The target was the FAD-binding FR-type domain of a ferric siderophore reductase from Shewanella frigidimarina, and the binder was a helical minibinder of 76 residues.

Target sequence: SPTRLTYISDIIEISPYLRRLVLSGEQLANFPADQQGAYVKVLIPQPGETTVNMTLTGPNAAIKRSYTIREFDPVRGQLSLDFVINKHTGPATDWAKLANVGDTVAIAGPGPLKMNRFD

Starting binder sequence: NEELAMLLADIVFYSSEQDYKKTTNALKGANKALGGKDKKYKKLLKLYKKSSDGDEAKASALYHILILIIDKVLAQ

Modelled complex:
Amino acid sequence: SPTRLTYISDIIEISPYLRRLVLSGEQLANFPADQQGAYVKVLIPQPGETTVNMTLTGPNAAIKRSYTIREFDPVRGQLSLDFVINKHTGPATDWAKLANVGDTVAIAGPGPLKMNRFD
Amino acid sequence: NEELAMLLADIVFYSSEQDYKKTTNALKGANKALGGKDKKYKKLLKLYKKSSDGDEAKASALYHILILIIDKVLAQ
């Protein structure tokens, strides 16, 4: 399956409106390095659910949202993504505001597969 | 800078929904809030605007712009 199960290992407050979630877990061990500028799809949990929703179709299918890979640390196997909080409403931002260290997060990607380098 | 932090949130939110028009408008606002004179930002914004929606170049331009903005927000 292209979907990886991760967990939140750290939460960093960048500003009152932006929260960085650091994702960890064994399934990130083979995540491709050098994917700065790519994105992942985050599968957003339904409100009130503590388990990952992997359903792809139907009325209970997971909502997916795109997040730029802020950083992937291949030594630690850690993926950092930045989420909006406290300014907008919607399934991703509402979920991210209430997320805690230890929560399971399902992701798909990375994509697009080819990234231009501007550095 | 409260204005820049709010514009950064707009950029991240609209891009997460793949709303390229609103993302572009927020990127233009952030360029103005930064003074409009950063050549790297302007070059990346031009690339973002001219690239097709869903294109890898558009995603890469966004990534690099976000670094510039976040660095400024954190420097406050």

The site consisted of several strands and their adjoining loops. Binder helix 1 lay across target Y17, L18 and V84, with binder D10 forming a salt bridge to target K87 and a hydrogen bond to target H88. Near the end of that helix, binder S16 made a main-chain hydrogen bond with target S66. Helix 4 covered the neighbouring surface, including target I14, G37, T68 and R70.

All structures here were computer models, and every effect on binding was predicted from them rather than measured. Each variant was built on the working design, the best sequence up to that point, and compared with it. Replacements always refer to the binder.

## Variant 1: I70T

I70T, in helix 4, was favored by the calculation and became the working design. The isoleucine had rested against target L18, whereas the threonine only grazed target I14, R20 and R70. A smaller, polar side chain may suit a position so close to arginines. The contacts alone did not explain the gain, since binder A9 and Y63 also lost contact with target K87 and R70, respectively.

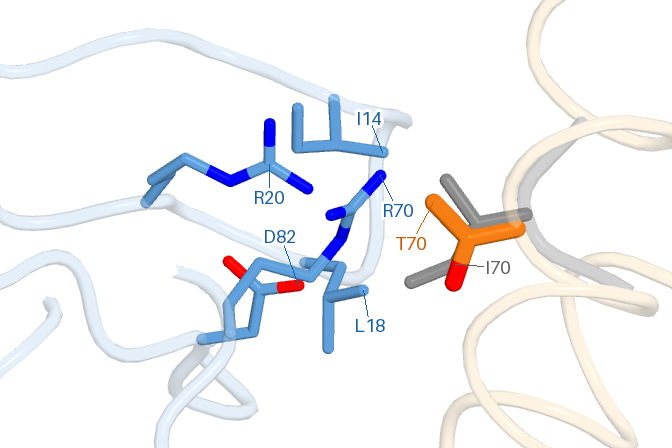
I70T near target I14, L18, R20 and R70, with the old side chain in gray, the new one in orange and target residues in blue. The close-ups each come from a single predicted structure, whose polar contacts are dashed; only those that persist from model to model count as bonds in the text.

## Variant 2: L44F+L66S

L44F+L66S scored far below the working design. In helix 3, the phenylalanine reached target F118 from a position that had no consistent partner in the working design. In helix 4, the serine gave up the leucine's packing against target T68 and only brushed target R70. Uncovering that strand was a plausible cost, although neither replacement was tested alone.

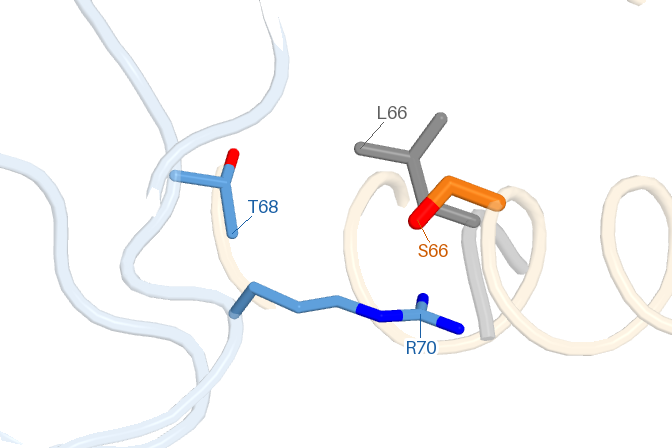
L66S with target T68 and R70.

## Variant 3: V12Y

V12Y was predicted to be strongly deleterious and was dropped. The valine in helix 1 had fitted against target L18 and V84, a small hydrophobic patch. Tyrosine kept the L18 contact and hydrogen-bonded to target D82, but no longer met V84. The new polar bond apparently could not compensate for putting a large ring where a compact side chain had fitted.

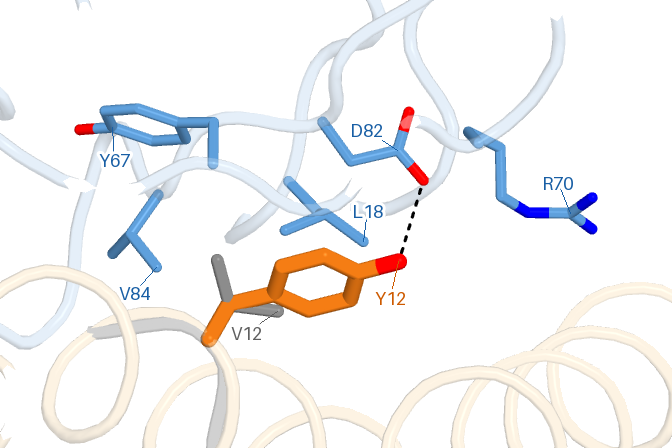
V12Y among target L18, Y67, R70, D82 and V84.

## Variant 4: M6F+E17D

The calculation disfavored M6F+E17D, both in helix 1. Like the methionine, the phenylalanine lay against target Y17 and K87, while the aspartate turned a glancing contact with target R65 into a salt bridge. However, binder E2 and A5 both lost their hold on target Y17. The rigid ring may have disturbed the start of the helix enough to outweigh the new charge pair.

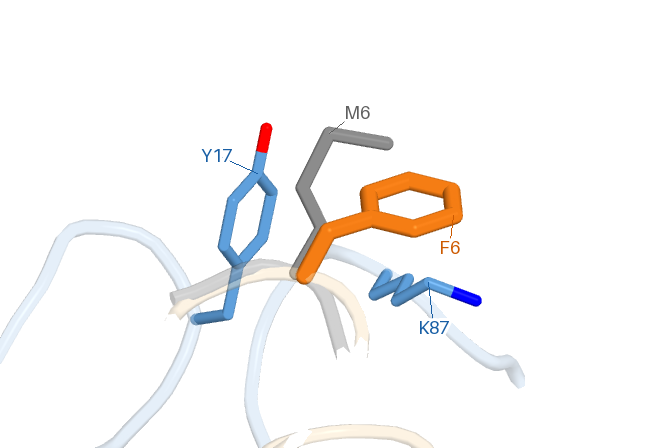
M6F beside target Y17 and K87.

## Variant 5: Q18I

Q18I, in the loop after helix 1, scored below the working design. Glutamine had hydrogen-bonded to target K41, which an isoleucine side chain cannot do, and the new residue leaned on target S66 instead. Helix 4 picked up contacts with target Y39 and R70, but the result suggested that a polar partner for the lysine was worth more.

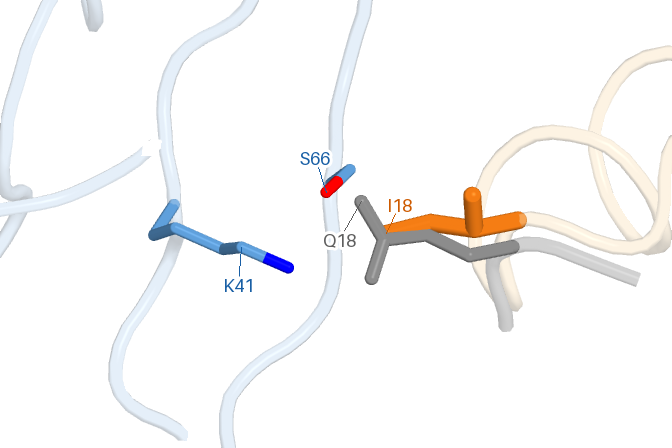
Q18I with target K41 and S66.

## Variant 6: F13Q+S16Q

F13Q+S16Q was predicted to be deleterious. At binder position 13, glutamine stayed against target H88 but lost the phenylalanine's contact with target V84. At position 16, glutamine kept target Y67 and added target R65, but the main-chain bond to target S66 disappeared. Binder D10 also lost its hydrogen bond to target H88. Either the reduced hydrophobic cover or the missing bonds could have been responsible.

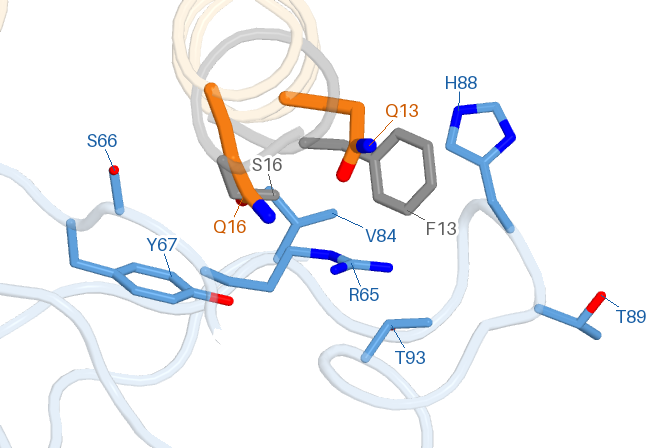
F13Q and S16Q with target R65, S66, Y67, V84 and H88.

## Variant 7: E56K

The charge reversal E56K was predicted to be neutral, so the working design stood. The glutamate, at the start of helix 4, had touched target P112 and N116. Lysine ran along target P112, L113 and K114 and bonded to the L113 backbone. This loop seemed to accept a long side chain of either charge.

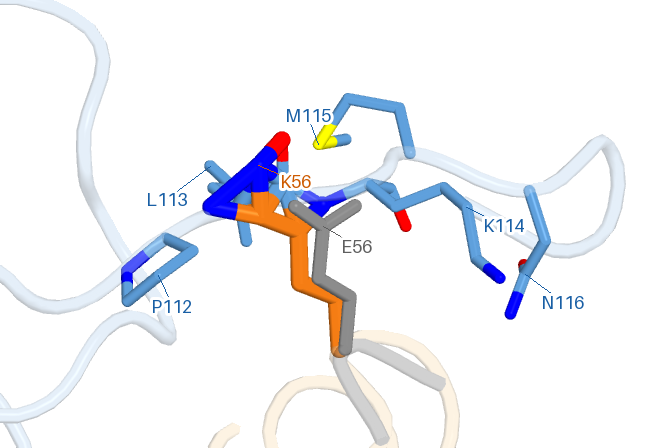
E56K beside the target segment from P112 to N116.

## Variant 8: M6Q+L68M

M6Q+L68M scored above the working design, and both replacements were carried forward. Glutamine preserved the methionine's packing against target Y17 and K87 and added a hydrogen bond to Y17, as a flexible chain with an amide tip can. Binder position 68, in helix 4, had no lasting target contact before or after. The new bond was the more visible explanation, but an effect of L68M within the binder could not be excluded.

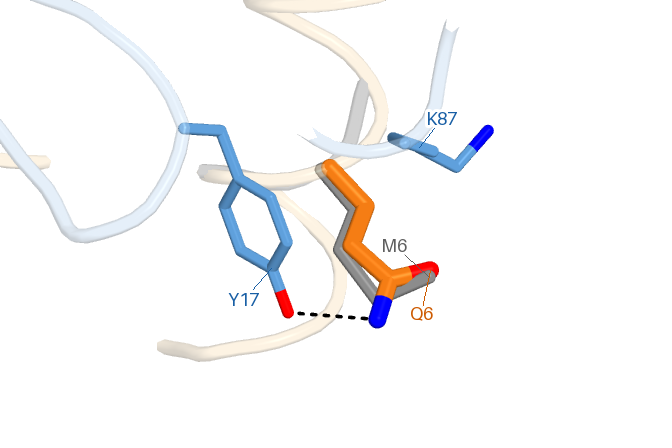
M6Q with target Y17 and K87.

## Variant 9: Y14S+A59F

Y14S+A59F was disfavored by the calculation. The tyrosine had lain against target H88, and serine made no persistent contact in its place. In helix 4, phenylalanine extended the alanine's contact with target P112 to target G37 and Y39, while binder Y63 lost touch with G37. The cost may have come from uncovering the histidine, from crowding helix 4, or from both.

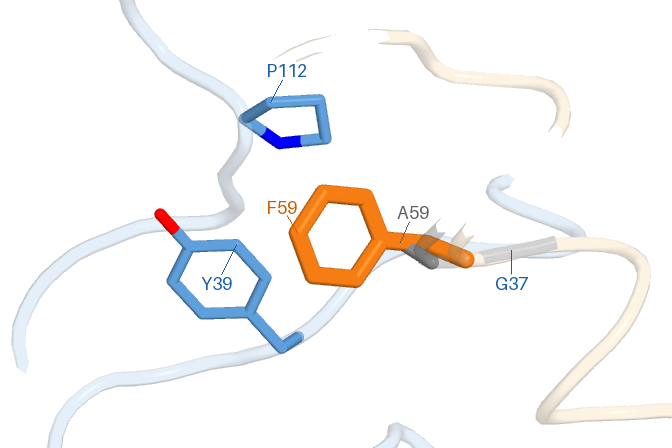
A59F near target G37, Y39 and P112.

## Variant 10: A9T+F13Y+A59H

A9T+F13Y+A59H scored below the working design. Threonine kept the alanine's contacts with target Y17 and V84 and added target K87. Tyrosine stayed on target H88 and bonded to the backbone of target T89, but left V84. Histidine reached target Y39 as well as P112. These mostly added contacts did not explain the decline, although both variants that enlarged binder A59 fared poorly.

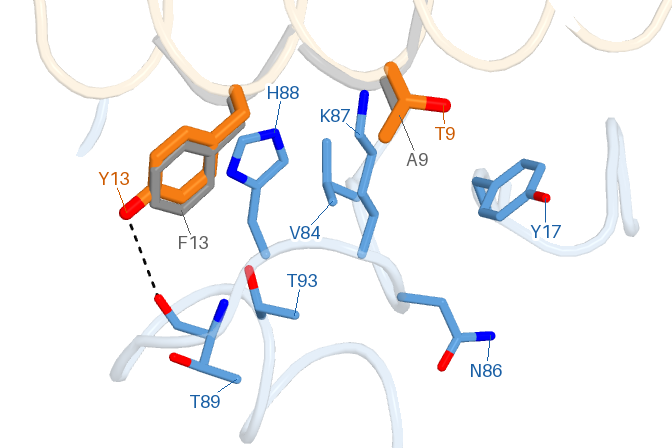
A9T and F13Y with target Y17, V84, K87, H88 and T89.

## Variant 11: Q6M+S16Q

The calculation strongly disfavored Q6M+S16Q. Returning to methionine removed that position's hydrogen bond to target Y17. Glutamine at binder position 16 again lost the main-chain bond to target S66, and its backbone bonded to target R117 instead. The whole binder shifted, separating its A9 from target V84 and its Q18 from target K41. Serine may help seat helix 1 against the strand, although S16Q was never tested alone.

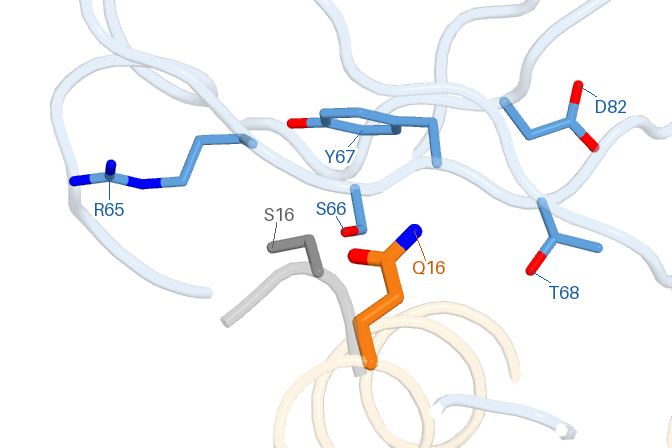
S16Q with target R65, S66, Y67 and T68.

## Variant 12: D55S

D55S scored about level with the working design and was not adopted. In the loop before helix 4, aspartate and serine alike made only marginal contact with target P112. Binder E56 left that proline and, with binder A57, met target F118. The charge at this peripheral position appeared to matter little.

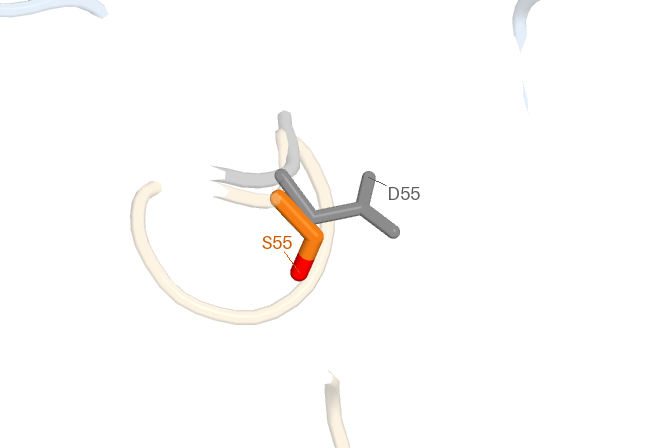
D55S, with no target residue close enough to be drawn.

## Variant 13: F13Y+S60L

F13Y+S60L was predicted to be neutral, leaving the working design unchanged. Tyrosine kept an aromatic ring against target H88 and exchanged target V84 for T93. Leucine in helix 4 merely skimmed target Q36 and G37, adding little to the serine's reach. Unless the two effects cancelled, tyrosine was tolerated, which pointed toward A9T or A59H as the liability in variant 10.

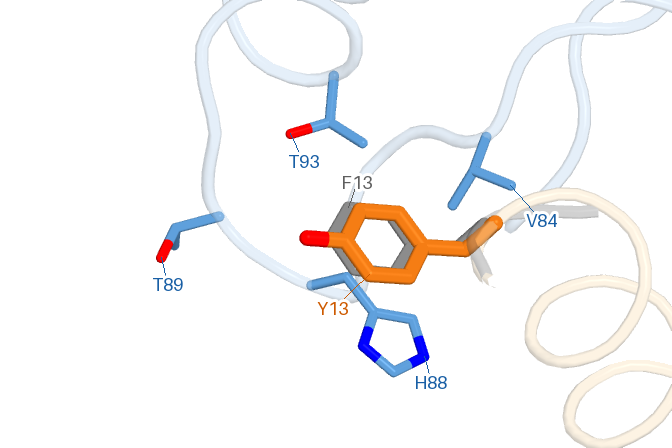
F13Y among target V84, H88, T89 and T93.

## Variant 14: Q6Y+S60Y+T70M

Q6Y+S60Y+T70M scored far below the working design. Binder Y60 reached target F118, and binder M70 settled against target I14 and L18, where the smaller residues had made only light target contacts. Binder Y6 stayed against target Y17 and K87 but lacked the glutamine's hydrogen bond, and binder E2 and A5 came away from Y17. That pattern echoed variant 4 and suggested that a ring fits poorly at position 6, though the other replacements may have contributed.

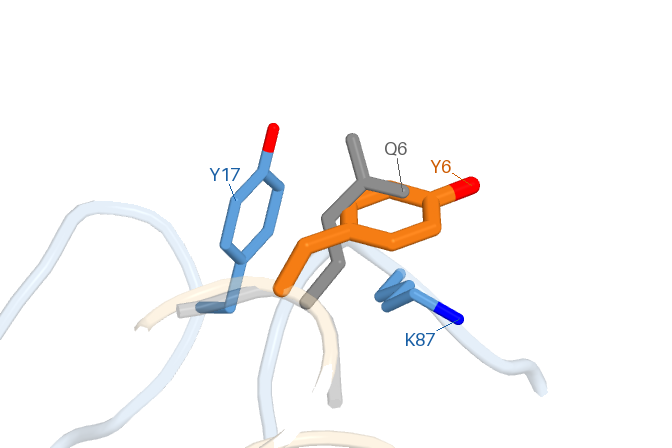
Q6Y beside target Y17 and K87.

## Variant 15: D55S+H64Q+I67T

D55S+H64Q+I67T was predicted to be slightly beneficial, and all three replacements were kept. In helix 4, threonine formed a hydrogen bond with target R70, which the isoleucine had scarcely reached, and binder Y63 regained its contact with that arginine. Binder position 64 had no regular target partner in either form, and position 55 stayed at the fringe of target P112. Since D55S alone had been neutral, I67T was the likeliest source of the small gain, but it was not separated from H64Q.

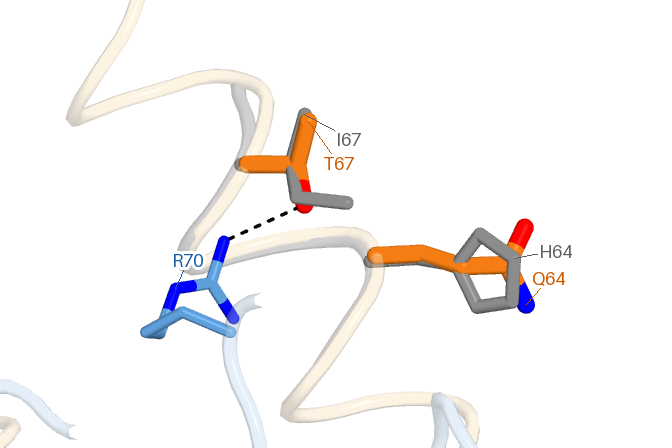
I67T and H64Q with target R70.

## The resulting design

Variant 15 was the best overall. It carried M6Q+D55S+H64Q+I67T+L68M+I70T, scored far above the starting design, and had a confidently predicted interface.

Final binder sequence: NEELAQLLADIVFYSSEQDYKKTTNALKGANKALGGKDKKYKKLLKLYKKSSDGSEAKASALYQILTMITDKVLAQ

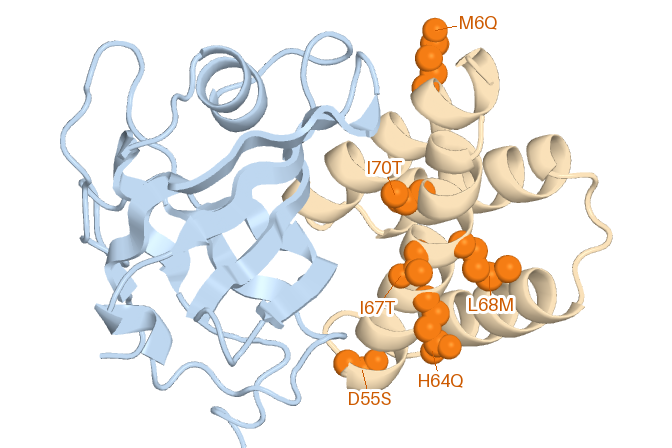
The final complex, with the target in pale blue, the binder in pale orange and side chains that differ from the start as orange spheres.

## What this target wants

The predictions favored an interface carried by helices 1 and 4. On helix 1, that meant a flexible hydrogen-bonding residue at position 6 for target Y17, a compact hydrophobe at 12 for target L18 and V84, and aromatic rings at 13 and 14 for target H88. They also favored a small residue at 16, with its backbone paired to target S66, and a polar loop residue at 18 for target K41. The salt bridge from binder D10 to target K87 remained in the final design, but that position was never varied.

On helix 4, the favored design kept Y63 and L66 over target T68 and placed small polar side chains at 67 and 70, near the target's arginines. Binder positions 55 and 56 tolerated changes of charge.

The clearest replacements to avoid, because they were tested alone, were tyrosine at 12 and isoleucine at 18. Rings at 6 or 59, glutamine at 16, and serine at 14 or 66 were disfavored in combinations. Added contacts did not rescue the variants that loosened helix 1 from target Y17 or S66.